# Side-chain requirements for a nanobody against a ketosteroid isomerase-like protein

This site on an alphaproteobacterial ketosteroid isomerase-like protein asks a binder to cover hydrophobic surface while satisfying the polar groups scattered through it. One helical stretch of the target mixes aspartate and glutamine with phenylalanine and leucine, another sets asparagine and serine among aliphatic side chains, and loops and strands complete the surface.

Target sequence: MSEESTVLAVAERFFAAVEAGDAATVRDSYAPDVVIWHGHTRQQQDRETNVDTLTQFIALTGDRRYTDRKLRFFPGGFVQQHLLIATSNGGAVLELPAALVCEVADGRITRLEEYFDNAAVIEWSQAPNFA

The starting binder is a nanobody of 123 residues: DVQLVESGGGLVQPGGSLRLSCVASGFSLKNFGTGWVRQAPGKGLEWVSYIMVIGKTRYADSVEGRFAISRDNAKNTLYLQMNRLKPEDTAVYYCAKEYLIMGPHDVENMEIAGQGTQVTVSS

The predicted pose of the binder on its target:
């Protein structure tokens, strides 16, 4: 398989796992020493911390979908832009434009940088029907 | 309205213990990560401990092994058991609710709404 095909397959598996709520596959998509960084905090997470954070998100949402996906290869990684649509357990809908820049080595993500509007998530979590 | 009411502070000698309580209203502890932050005299806010929606706990290095966070979701109450207290633990302790479900476990992702409870560790 070409580098491009391998890298894009990693991306497809990763995002499908998040949609499915499959935290084990998300964890396996990361290198053990992966660095996850978020634009709104400007702080890093290790693999276990990020998986815990995603597991919490999955527990609080009944549905997650990545829509309007634009996935682009670059040597050593990929960029994905998307609209995340997530529904809280009480029925509140989050529509969150986001971008991820990821580095991939040996079939695993070694770095993930994610950018989104934090204010939208705060508003969503405060919705009367969030729970 | 989010409200957080801290209690249980006091004056204690080094090596002593205290148990802090925080009664939450306006949101459910089962739906948001929560934790404790503290402010020592003349210093900024310092993250102390966090409990995730899924029940997993985390601690600042300075308190790990001495402090234990817990919650009672039925009473909507958060606790901090503080053991082997040191003068460096002297601070106002606030309980806090996270803003972001996927955010970091630090003061920037924490909402403080209460007056806090004073812990003083002194001979």
């Amino acid at each position: 398989m070409s580098e491009e095909s391998t890298v894009l397959a990693v991306a497809e598996r990763f995002f499908a796992a998040v949609e499915a709520g499959d935290a084990a596959t998300v964890r396996d998509s990361y290198a053990p020493d992966v660095v996850i960084w978020h634009g709104h905090t400007r702080q890093q997470q290790d693999r276990e911390t990020n998986v815990d954070t995603l597991t919490q998100f999955i527990a609080l949402t009944g549905d997650r979908r990545y829509t309007d996906r634009k996935l682009r290869f670059f040597p050593g990684g990929f960029v994905q832009q998307h609209l995340l649509i997530a529904t809280s357990n009480g029925g509140a809908v989050l529509e969150l434009p986001a971008a991820l820049v990821c580095e991939v080595a040996d079939g695993r993500i070694t770095r993930l940088e994610e950018y989104f509007d934090n204010a939208a998530v705060i508003e969503w979590s405060q919705a009367p029907n969030f729970a | 309205d989010v409200q957080l009411v801290e209690s249980g502070g006091g004056l204690v000698q080094p090596g002593g213990s205290l148990r802090l309580s925080c009664v939450a209203s306006g949101f459910s502890l089962k739906n948001f990560g929560t934790g404790w932050v503290r402010q020592a005299p003349g210093k900024g806010l310092e993250w102390v401990s966090y409990i995730m929606v899924i029940g997993k706990t985390r601690y600042a290095d300075s308190v790990e092994g001495r402090f234990a966070i817990s919650r009672d979701n039925a009473k909507n109450t958060l606790y901090l058991q503080m053991n082997r207290l040191k003068p460096e633990d002297t601070a106002v302790y606030y309980c806090a609710k996270e803003y972001l479900i996927m955010g970091p476990h630090d003061v920037e992702n924490m909402e403080i709404a209460g007056q806090g409870t004073q812990v003083t560790v002194s001979s």

Residues are numbered sequentially along each chain, not by an antibody scheme. All structures and binding changes described here are computed predictions rather than measurements. Each mutant is made from the best design so far, called the reference, and compared with it.

## The helical faces

The first mutant combines F to H at position 32 with R to Y at position 58, and the predicted effect on binding is favorable. Binder F32 rests against target S125, which the histidine only grazes. Binder R58 makes a hydrogen bond to target T49 and a salt bridge to target D52, whereas the tyrosine offers D52 a hydrogen bond from a neutral hydroxyl. Target Q56 gains packing from binder I54 and loses its bond to binder E98. This comparison cannot divide the credit, and both mutations enter the reference.

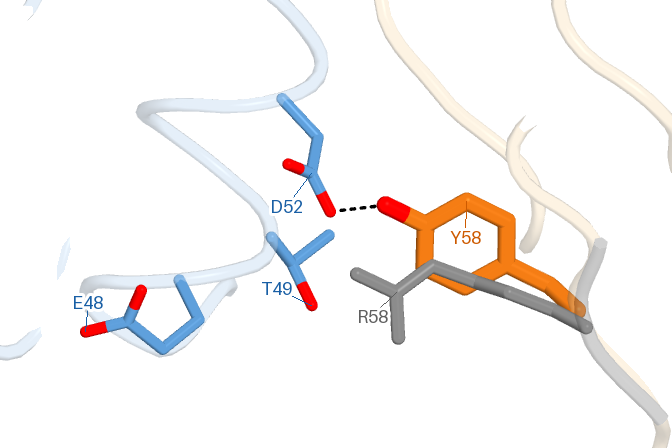
R to Y at position 58 beside target E48, T49 and D52, with the old side chain gray, the new one orange and target residues blue. In every panel, a dashed line is a polar contact in that particular model; the description keeps to bonds found in a majority of the models.

After V to I at position 53, the modelled interface is plausibly less stable. Either residue bonds through its backbone to target Q56 and lies against target Q56 and L60. The added carbon finds no new partner, but the contacts do not explain the loss. Valine stays.

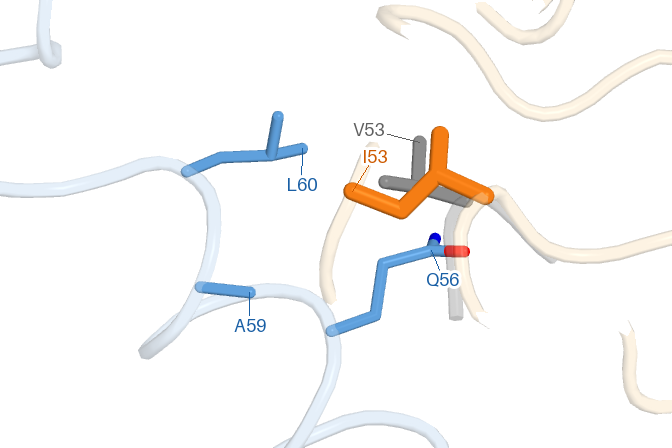
V to I at position 53, with target Q56, A59 and L60.

For L to S at position 100, predicted binding is greatly improved over the reference. The leucine lies against target N118 and I122; serine keeps the I122 contact and hydrogen-bonds to N118. Nearby, binder M102 leaves target T53, gains a backbone hydrogen bond to target H40 and settles against target F116 and V121. A small polar side chain probably both satisfies the asparagine amide and leaves the loop room to seat its methionine. This mutant becomes the reference.

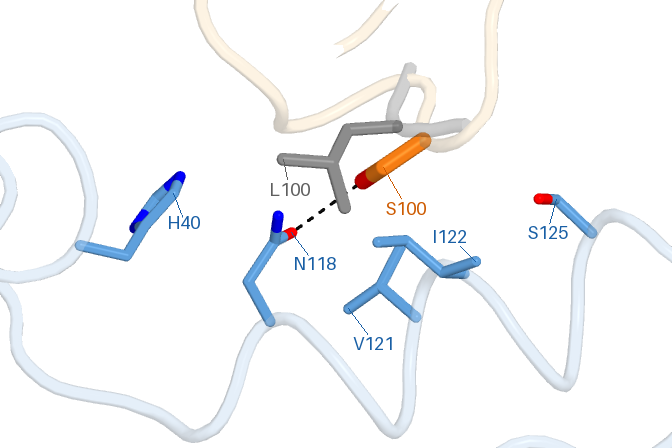
L to S at position 100, with target H40, N118, V121, I122 and S125.

## The T41 loop and the surface from N118 to F130

With P to A at position 104, the predicted interaction benefits. Both residues sit against target T41, so the contacts offer no explanation, although removing the proline ring may ease a constraint on the binder's backbone. Alanine is carried forward.

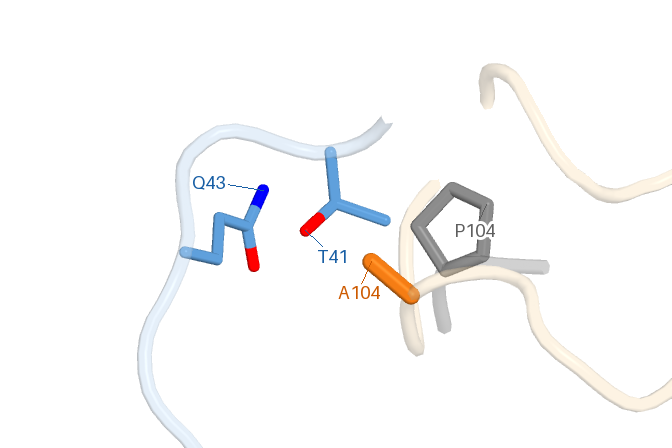
P to A at position 104, with target T41 and Q43.

Pairing H to F at position 32 with A to S at position 104 has a strongly unfavorable effect on computed binding. In the current reference, binder H32 lies against target F130, and phenylalanine does the same. Serine likewise preserves the alanine's contact with target T41. The unchanged partners reveal neither the cause nor the mutation responsible, and the pair is set aside.

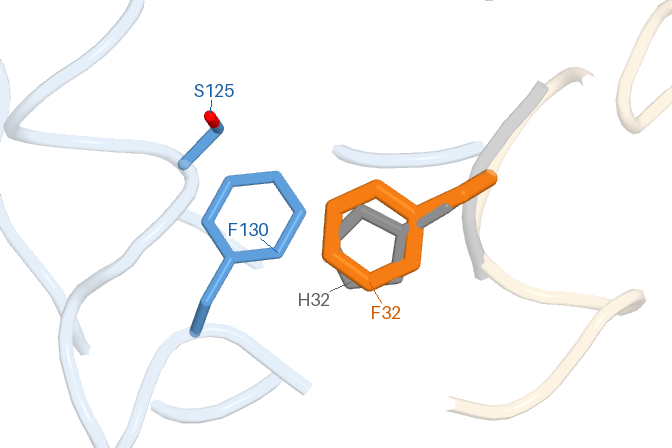
H to F at position 32, with target S125 and F130.

Following S to G at position 100, the interface is expected to be less stable. Without the hydroxyl, the hydrogen bond to target N118 disappears. The glycine backbone bonds to target S125, while binder Y99 loses its own backbone bond there. Binder M102 gives up its bond to target H40 and its contact with target F57, leaning instead on target H38 and H40. A new backbone bond from binder I101 to target Q56 apparently fails to compensate. Smallness alone thus seems insufficient, and serine is retained.

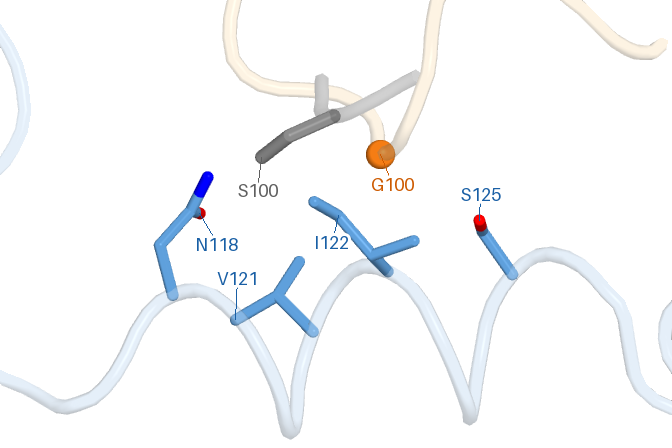
S to G at position 100, with target N118, V121, I122 and S125.

When S to R at position 100 accompanies G to R at position 103, predicted binding is greatly weakened. In the reference, binder S100 bonds to target N118, and binder G103 just brushes target H40 and T41. The mutant cannot be placed reliably on the target, so its contacts are unknown. Two long, charged side chains may crowd a closely fitting loop, though neither can be blamed individually. Neither is kept.

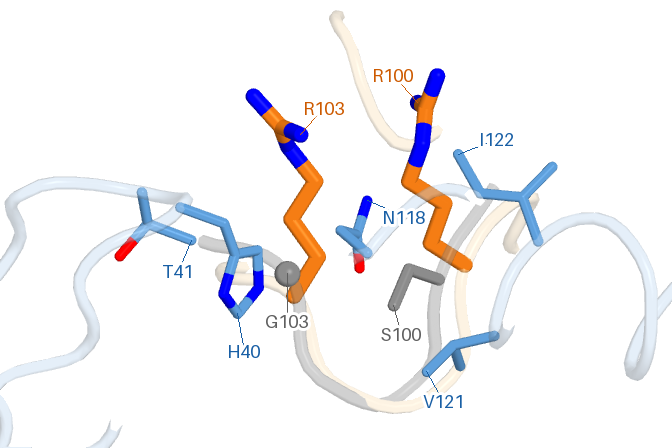
S to R at position 100 and G to R at position 103, with target H40, T41, N118, V121 and I122.

## The D52 to L60 helix and the target's C-terminus

With N to Y at position 31, the modelled interaction is essentially unaffected. The asparagine touches target A131, and the larger tyrosine reaches target L60 as well. The additional hydrophobic contact brings no evident advantage, and the reference keeps asparagine.

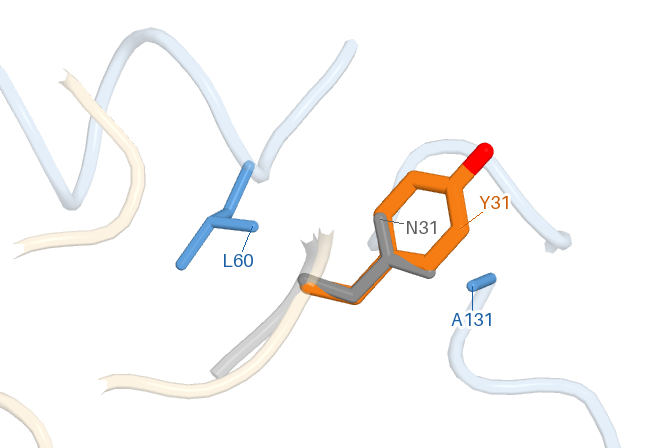
N to Y at position 31, with target L60 and A131.

The joint effect of N to P at position 31 and I to E at position 54 is predicted to be strongly unfavorable. Beforehand, binder N31 meets target A131, and binder I54 covers target T55 and Q56; afterwards, no trustworthy arrangement of the complex emerges. Proline could distort its loop, and glutamate could bring negative charge too near target D52, but both ideas are conjecture. The reference stands.

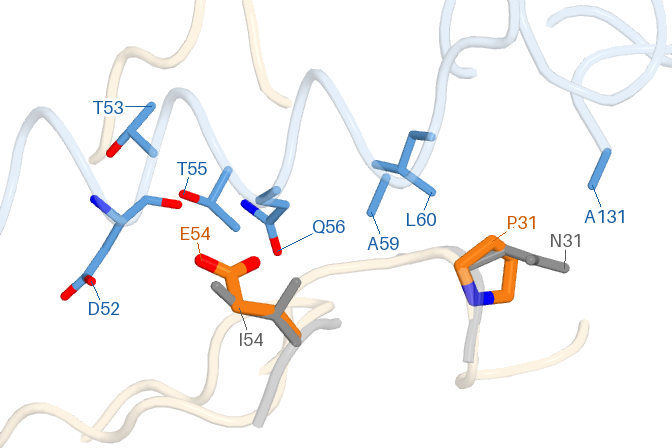
N to P at position 31 and I to E at position 54, laid onto the reference pose, with target D52, T55, Q56, L60 and A131.

After H to I at position 32 together with K to N at position 56, the computed interface is plausibly less stable. Isoleucine loses the histidine's contact with target F130 and only skims target S125. Binder K56 lies along target D52, to which the asparagine makes a hydrogen bond. The cost may come from lost ring packing, from removing a positive charge near the carboxylate, or from both. Neither mutation is adopted.

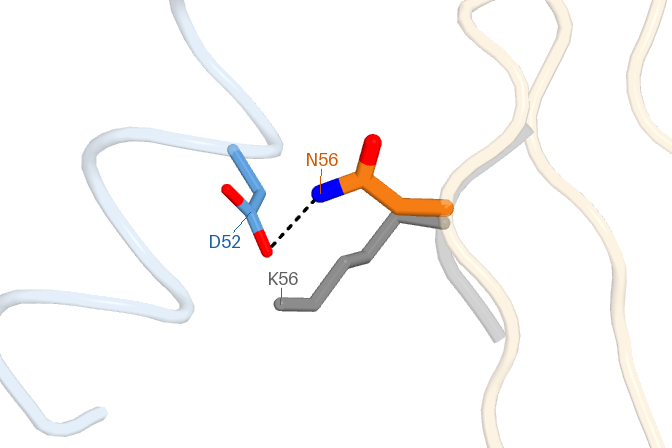
K to N at binder position 56, with target D52.

For Y to M at position 50, predicted binding is about the same as that of the reference. The tyrosine hydrogen-bonds to target Q56, whereas methionine makes no persistent contact with the target. That bond appears dispensable, perhaps because binder M52, V53 and I54 also engage the glutamine. Tyrosine remains.

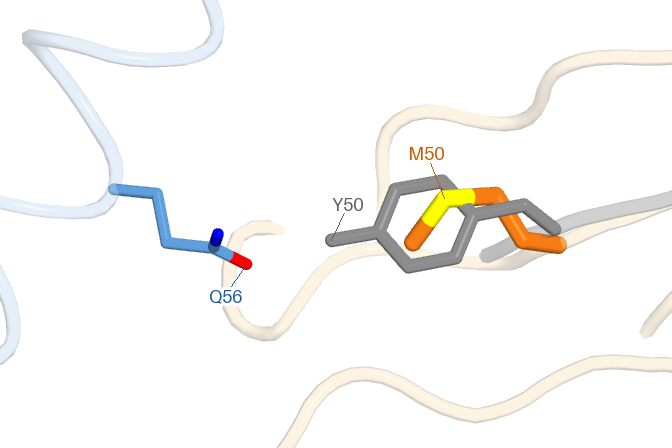
Y to M at position 50, with target Q56.

## The polar partners N118, D52 and Q43, and the F130 ring

With both H to F at position 32 and S to G at position 100, the predicted interaction suffers severely. Phenylalanine maintains contact with target F130, while glycine again exchanges the bond to target N118 for a backbone bond to target S125. Binder Y99 loses its bond to S125, and binder M102 loses its bond to target H40 and its packing against target F57, although binder I101 gains a backbone bond to target Q56. The penalty exceeds that of glycine alone, suggesting that phenylalanine adds a cost. The reference is unchanged.

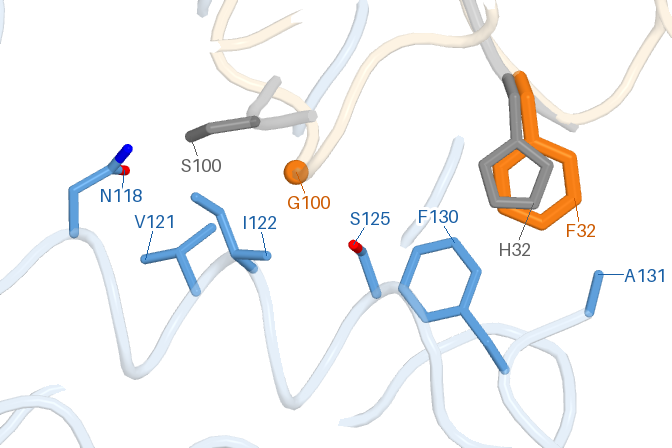
H to F at position 32 and S to G at position 100, with target N118, I122, S125 and F130.

Combining Y to N at position 58 with S to G at position 100 has a strongly unfavorable predicted effect. Binder Y58 rests on target T49 and bonds to target D52, but the shorter asparagine holds no lasting contact. Glycine loses the bond to target N118 and scarcely reaches target I122 and S125. Binder M102 shifts as it does with glycine alone, and target Q56 trades its bond with binder Y50 for one with the backbone of binder I101. Since glycine by itself costs less, the reach of Y58 probably matters. Both mutations are dropped.

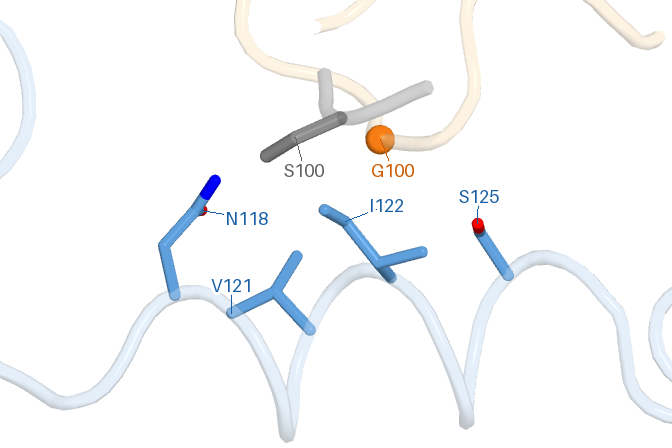
S to G at position 100, shown among target N118, V121, I122 and S125.

Following D to I at position 106, the modelled interface is plausibly less stable. The aspartate accepts a hydrogen bond from target Q43, while isoleucine, whose side chain cannot form one, makes only glancing contact. This glutamine appears to prefer a polar partner, and aspartate is retained.

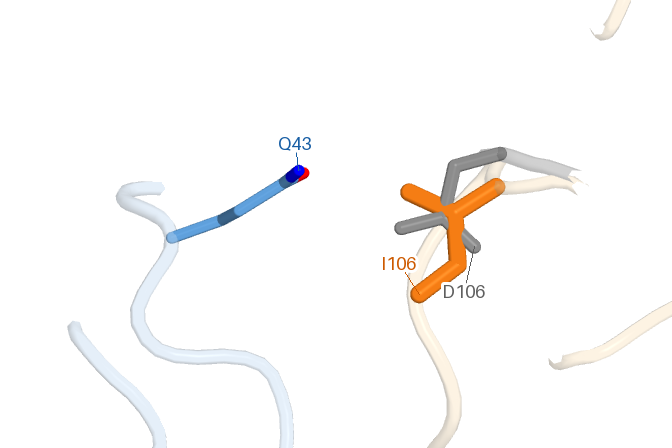
D to I at position 106, with target Q43.

For H to F at position 32 alone, predicted binding is weakened relative to the reference. Both rings lie against target F130, so the contacts do not account for the preference, though a smaller, more polar ring may fit these surroundings better. The loss is milder than when A to S at position 104 accompanies it, which implies that the serine there carries its own penalty. Histidine stays.

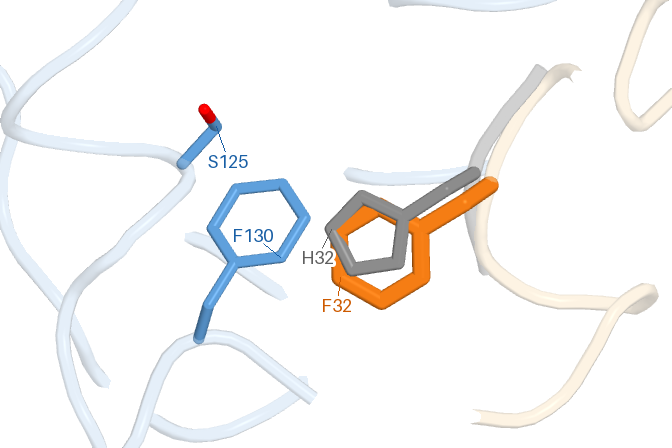
H to F at position 32, shown beside target S125 and F130.

## The interface as a whole

The best design in the series carries H32, Y58, S100 and A104. It is predicted to bind far better than the starting nanobody, and its interface is modelled with confidence.

Its sequence: DVQLVESGGGLVQPGGSLRLSCVASGFSLKNHGTGWVRQAPGKGLEWVSYIMVIGKTYYADSVEGRFAISRDNAKNTLYLQMNRLKPEDTAVYYCAKEYSIMGAHDVENMEIAGQGTQVTVSS

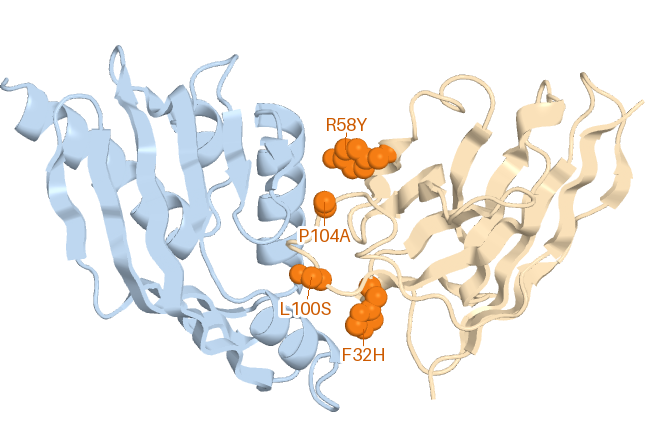
The whole complex, with the target pale blue, the binder pale orange and the side chains that differ from the start as orange spheres.

The predictions most clearly favor a small hydrogen-bonding side chain at binder position 100, facing target N118, where serine outranks both leucine and glycine. Its neighbors supply hydrophobic packing, although none is varied here: binder Y99 meets target I122, binder I101 meets target F57 and L60, and binder M102 meets target F57, F116 and V121.

Along the target helix from T49 to L60, the predictions favor a side chain at binder position 58 that reaches target T49 and bonds to D52, as tyrosine does, together with valine rather than isoleucine at binder position 53. Elsewhere on the binder they favor histidine at 32 against target F130, alanine at 104 against target T41, and a hydrogen-bond acceptor such as aspartate at 106 for target Q43. Binder positions 31 and 50 tolerate tyrosine and methionine, respectively, without gain.

The predictions disfavor phenylalanine at binder position 32, proline and probably serine at 104, isoleucine at 106, and probably a short side chain at 58. They also weigh heavily against arginines at both 100 and 103, and against proline at 31 with glutamate at 54, although these are assessed only as pairs.